Scientist: The site on 1,4-dihydroxy-6-naphthoate synthase from Limnoraphis robusta mixes acidic side chains with aromatic and other oily ones. A binder has to cover such a surface while compensating for the water it strips from polar groups. Ours is a nanobody, and numbering is sequential along each chain.

The target is: MNTCESLYCQIFLNTELNKSDIIKGLENLLNTKSTGNVIALESVEIELRDNESFEQKLCKEATNRFLYFPYYIEVDPFPEQTQENQIDLVSKILEYSWSSGFEVVASCDYEEQLPNSGGYKQKLT

The starting nanobody is: EVQLVESGGGLVQAGGSLRLSCVASGIVKKNAWMAWYRQPPGNERDWVATIAVKHTDYADSVKGRFTVSRDNAKNTLYLQMNSLEPEDTATYYCWDNSAKIWGQGTLVTVSS

Colleague: All the structures and binding effects here are computed, not measured. Each variant adds a mutation to the template, meaning the best nanobody so far. The starting design has no reliably predicted position on the target.

Scientist: Then the contacts of its V53, in the CDR2 loop, are unknown. Is binding gained or reduced with V53N?

Colleague: Reduced, in the prediction. Asparagine replaces a small hydrophobic group with a polar amide, but this variant cannot be placed reliably either, so no contact explains the loss.

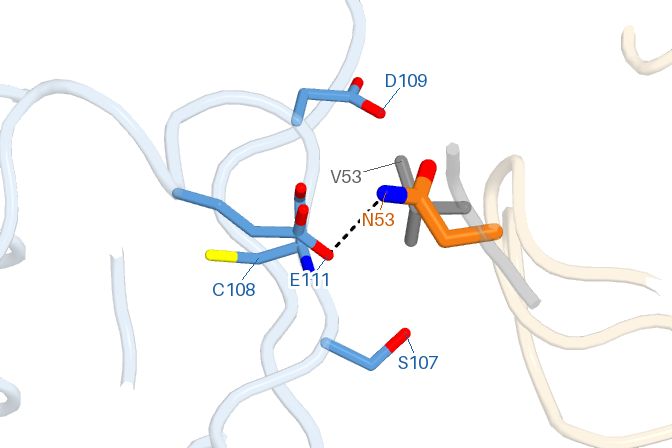
V53N near target S107, C108 and D109, with the old side chain gray, the new one orange and target residues blue. These views use one predicted model apiece and draw its polar contacts as dashes; the text follows the consensus of the predictions, so the two can differ.

Scientist: A52E changes the neighboring alanine, whose partners are also unknown. Is this variant predicted to bind more strongly?

Colleague: No, it appears to bind more weakly. An added negative charge may suit an acidic site poorly, though the placement is too uncertain to tell.

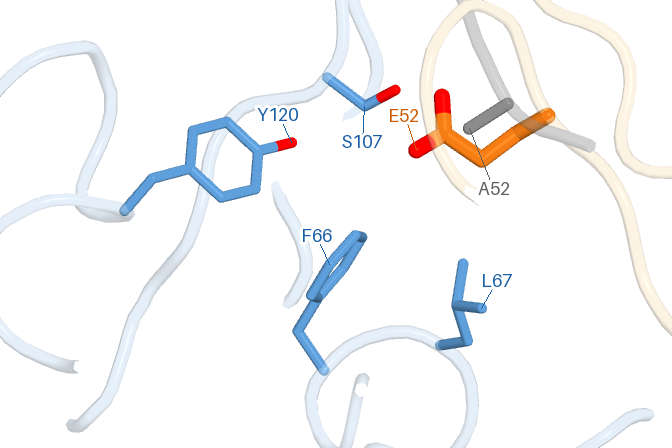
A52E with target F66, L67, S107 and Y120.

Scientist: The binder's K29, in CDR1, has no assignable contacts. What does K29R do to the interaction?

Colleague: It is predicted to loosen it. Arginine keeps the charge in a broader, flatter group, and without a dependable structure the cause stays open.

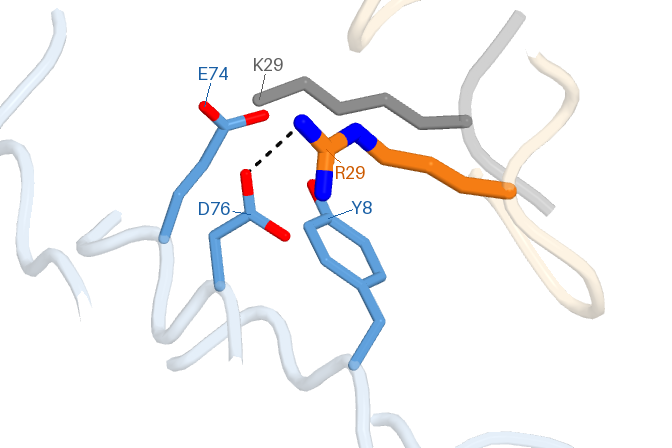
K29R with target Y8, E74 and D76.

Scientist: In CDR3, we cannot yet say what N97 touches. Is binding gained or reduced with N97K?

Colleague: Predicted binding is reduced. The longer, positive side chain leaves the complex unresolved, so I have no structural explanation.

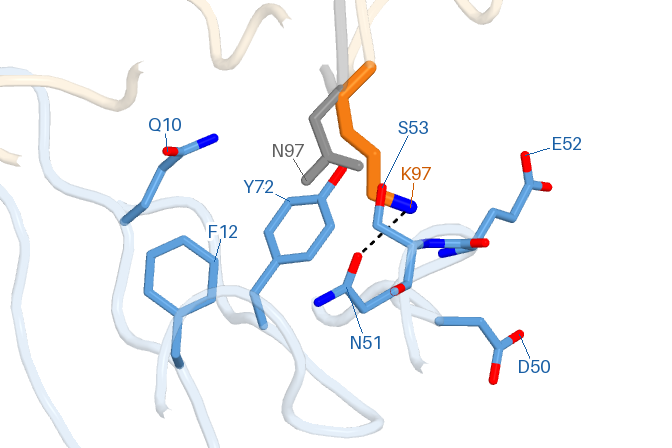
N97K with target F12, E52, S53 and Y72.

Scientist: S98L replaces the next residue, likewise without known partners. Is that variant expected to bind more strongly?

Colleague: No, more weakly. Leucine cannot make the hydrogen bonds of a serine hydroxyl, which might matter, but the binding geometry is still uncertain. The starting design remains the template.

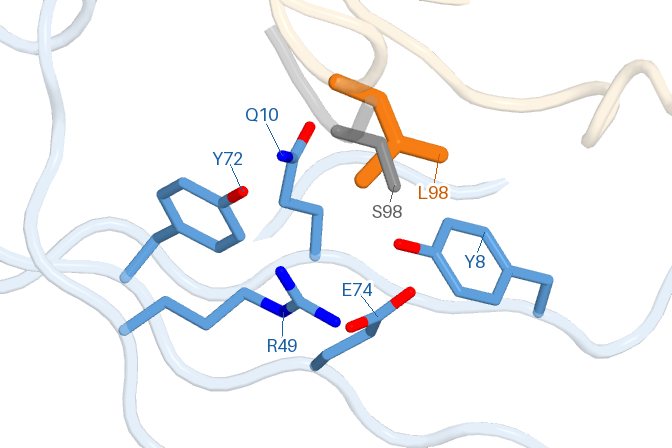
S98L with target Y8, R49 and E74.

Scientist: K100, also in CDR3, has no established contacts. Say what K100R does to the interaction.

Colleague: It tightens the predicted interaction, and the nanobody now has a credible position. Its R100 lies against target E52, forms a salt bridge with it and hydrogen-bonds to the backbone of target D50. Arginine can donate hydrogen bonds in several directions, which probably outweighs having the target's positive R49 nearby. K100R enters the template.

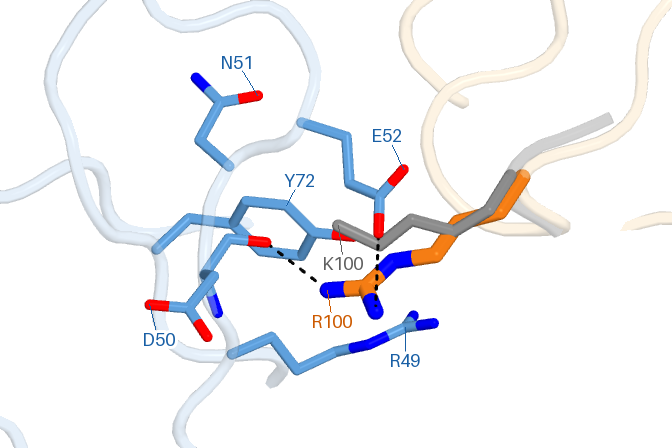
K100R with target R49, D50 and E52.

Scientist: Now the binder's N97 hydrogen-bonds to target S53 and, through its backbone, to target Y72. Is binding gained or reduced with N97L?

Colleague: Gained, by prediction. Leucine gives up the first bond, keeps the backbone one and nestles against target F12 and Y72. Covering those rings with a nonpolar side chain plausibly helps. The binder's D57 also gains contact with target Y68. The template becomes K100R+N97L.

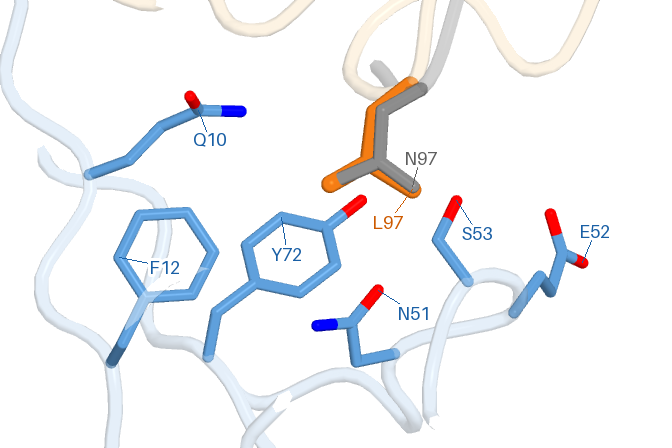
N97L with target F12, S53 and Y72.

Scientist: The template's V53 rests against target C108. Is the V53Y variant predicted to bind more strongly?

Colleague: No, it appears comparable. Tyrosine keeps that contact and reaches target D109 and E111, while binder T50 meets target L67. However, binder D57 loses its hold on target N64, so gains and losses may cancel. Valine stays.

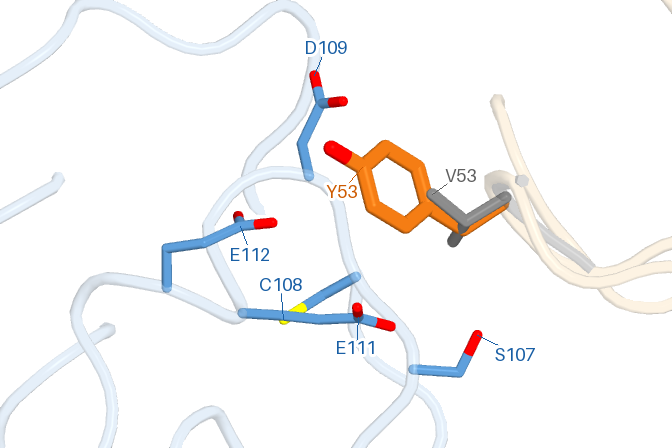
V53Y with target C108, D109 and E111.

Scientist: H55 in CDR2 sits among target N64, F66, E111 and Y120, hydrogen-bonding to the last two. What does H55N do?

Colleague: Nothing notable; the modelled interaction holds. Asparagine loses target E111 but touches the other three, hydrogen-bonding to N64 and Y120, and binder T50 gains contact with target Y68. One polar partner seems to substitute for another. The template is unchanged.

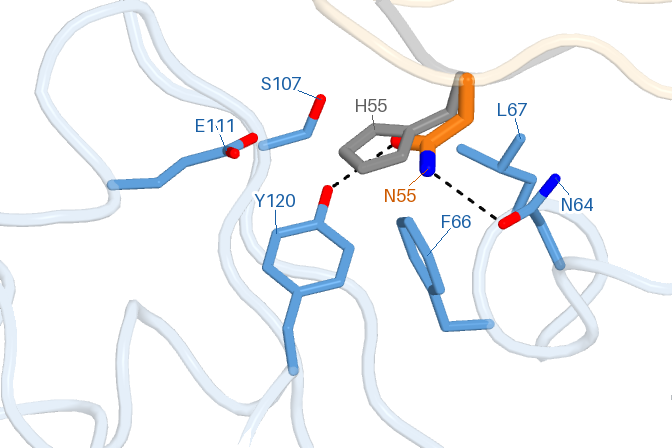
H55N with target N64, F66, E111 and Y120.

Scientist: A32 in CDR1 touches target Y8. Is binding gained or reduced with A32V?

Colleague: Sharply reduced, in the prediction. Valine still touches that tyrosine, but over in CDR2, D57 loses its hydrogen bonds and contact with target N64. Perhaps the branched side chain needs more room than exists and shifts the nanobody. Alanine stays.

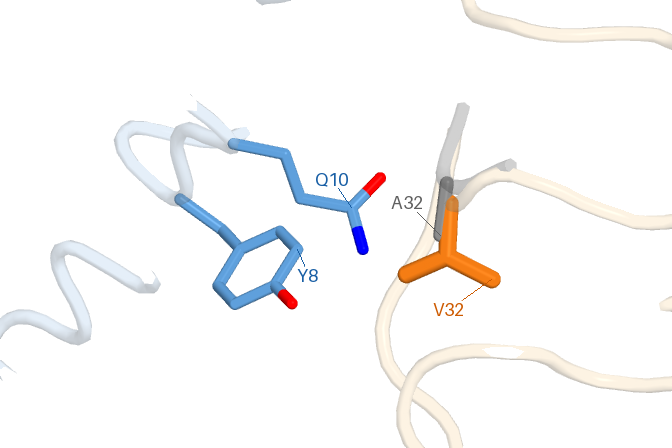
A32V with target Y8 and Q10.

Scientist: The binder's S98 hydrogen-bonds to target Y8 and E74, and its backbone bonds to target R49. Is the S98N variant predicted to bind more strongly?

Colleague: No, it appears weaker and is set aside. Asparagine keeps all those partners, and binder T50 even gains contact with target Y68, so the contacts do not explain the decline.

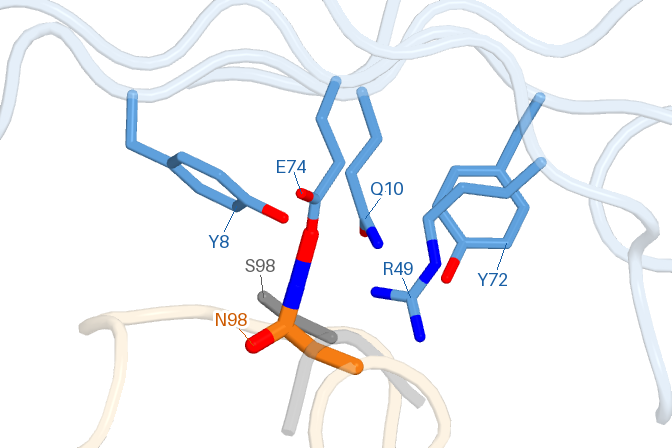
S98N with target Y8, R49 and E74.

Scientist: D57 in CDR2 lies against target N64 and Y68, hydrogen-bonding to both side chains and to the N64 backbone. Say what D57N does.

Colleague: It loosens the computed interaction. Asparagine still touches target Y68, but trades those bonds for contact with target T63 and a bond to its backbone. Binder T50 also meets target L67. Turning an acceptor oxygen into a donor and removing the charge probably breaks up the original network. Aspartate stays.

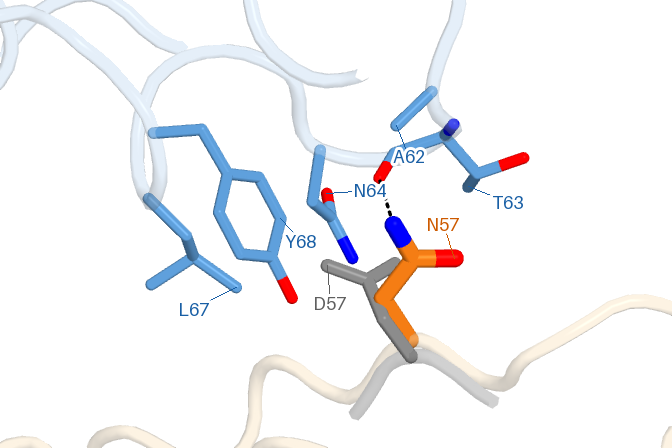
D57N with target T63, N64 and Y68.

Scientist: K30 in CDR1 only grazes target E5, S6 and Y8. Is binding gained or reduced with K30W?

Colleague: Predicted binding is reduced, although tryptophan settles against target S6 and D109. Lysine may offer a longer-range attraction to this acidic area that a neutral ring cannot replace. The template keeps it.

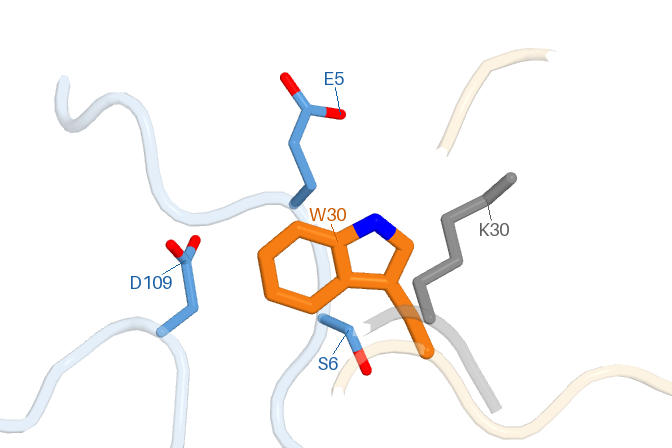
K30W with target E5, S6 and D109.

Scientist: Return to binder S98, with its bonds to target Y8, E74 and R49. Is the S98H variant expected to bind more strongly?

Colleague: No, about equally. Histidine preserves those bonds and lays its ring against target Y8 and E74. Since asparagine also keeps the bonds yet fares worse, their exact geometry may matter. Serine remains in the template.

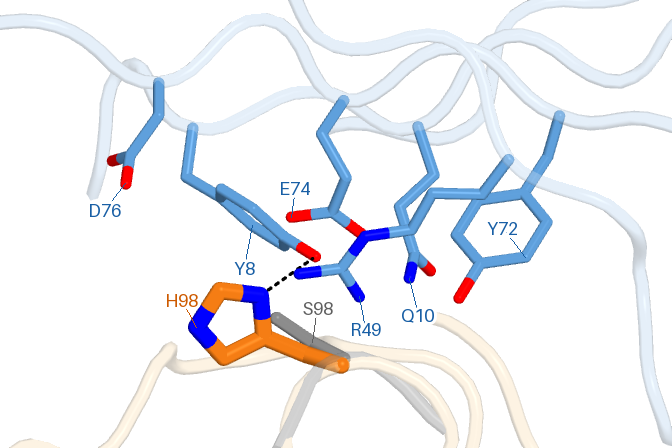
S98H with target Y8, R49 and E74.

Scientist: The binder's L97 covers target F12 and Y72, with a backbone bond to the latter. What does L97D do to the interaction?

Colleague: Little; it is predicted to hold. Aspartate leaves target F12, touches target E52 and Y72, and hydrogen-bonds to that tyrosine. Binder W33 switches from target L67 and Y68 to N51 and E52, while binder T50 picks up target L67. This rearrangement may compensate, so hydrophobic contact seems to be only one way to use this position. Leucine stays.

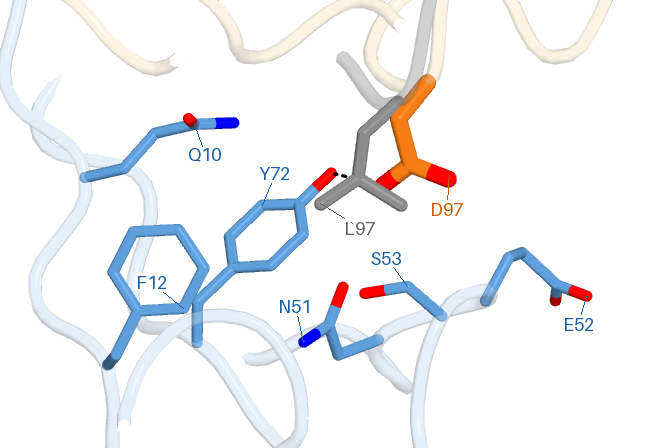
L97D with target F12, E52 and Y72.

Scientist: The template's R100 lies along target R49 and E52, salt-bridged to the glutamate. Is binding gained or reduced with R100T?

Colleague: Greatly reduced, as computed. Threonine makes no consistent target contact, and binder D57 loses part of its grip on target N64 and Y68. Threonine lacks both reach and charge, and lysine also does less well than arginine, so the guanidinium group itself probably matters. Arginine is retained.

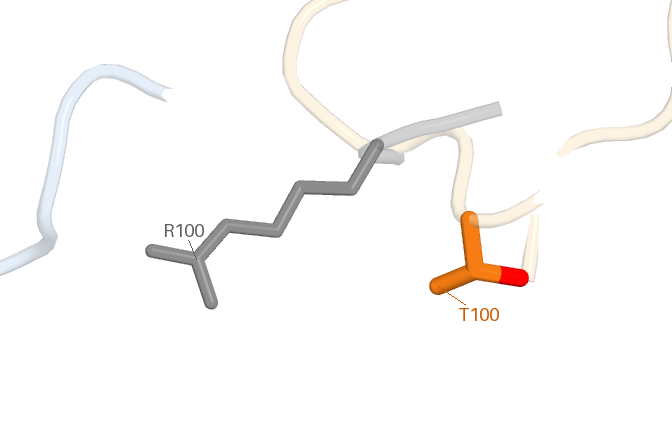
R100T with the old binder overlaid on the new pose and no target residue near enough to draw.

Scientist: The binder's H55 still contacts target N64, F66, E111 and Y120, with hydrogen bonds to E111 and Y120. Is the H55Y variant predicted to bind more strongly?

Colleague: Yes, it appears to. Tyrosine keeps the same neighbors and the bond to target E111. The bond to target Y120 goes, as does one from the backbone of binder W33 to target Q10. The larger ring may fill this partly aromatic patch better, though the contacts alone do not establish that. H55Y joins the template.

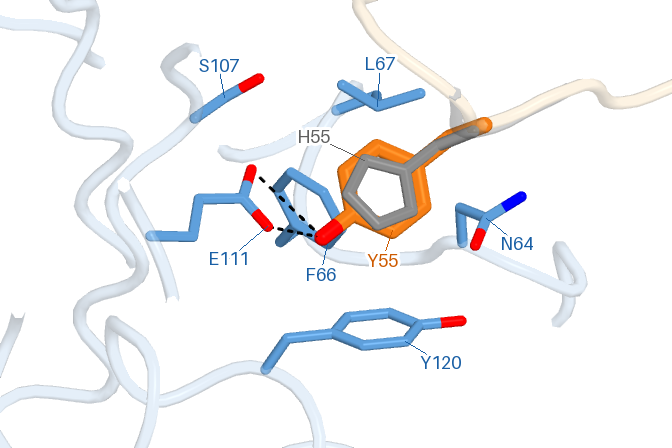
H55Y with target N64, F66, E111 and Y120.

Scientist: Which design comes out best overall?

Colleague: K100R+N97L+H55Y, which is predicted to bind far better than the start and has a confidently modelled interface. Its sequence is: EVQLVESGGGLVQAGGSLRLSCVASGIVKKNAWMAWYRQPPGNERDWVATIAVKYTDYADSVKGRFTVSRDNAKNTLYLQMNSLEPEDTATYYCWDLSARIWGQGTLVTVSS

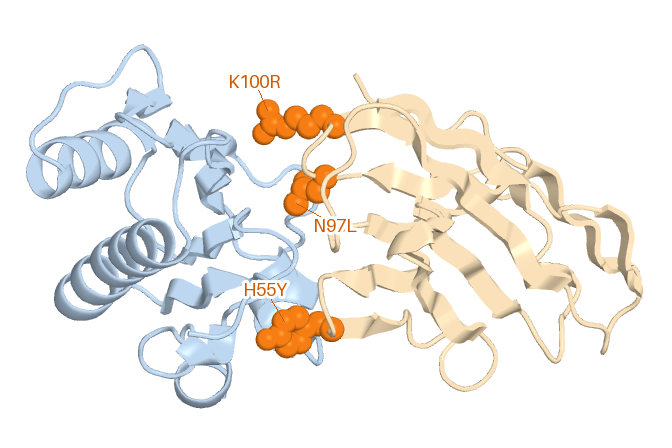
The final complex, with the target pale blue, the binder pale orange and the side chains of K100R+N97L+H55Y as orange spheres.

Scientist: So what does this target want from a binder?

Colleague: In CDR3, the predictions favor arginine at 100 to reach target E52 and the D50 backbone. They favor leucine at 97 against target Y72, with aspartate a comparable alternative, and serine or histidine at 98 to bond with target Y8 and E74.

In CDR2, they favor tyrosine at 55 among target F66, E111 and Y120, and aspartate at 57 for hydrogen bonds to target N64 and Y68. Position 53 accepts valine or tyrosine. In CDR1, they favor a small alanine at 32 and lysines at 29 and 30, with K29 salt-bridged to target D76 in the final model. Binder W33 covers target F12, L67 and Y68, though no variant tests it.

Above all, the predictions argue against a branched side chain like valine at binder position 32 or a short, neutral one at 100. They also warn against assuming that similar residues are interchangeable, or that a bigger side chain helps simply because it touches more of the target.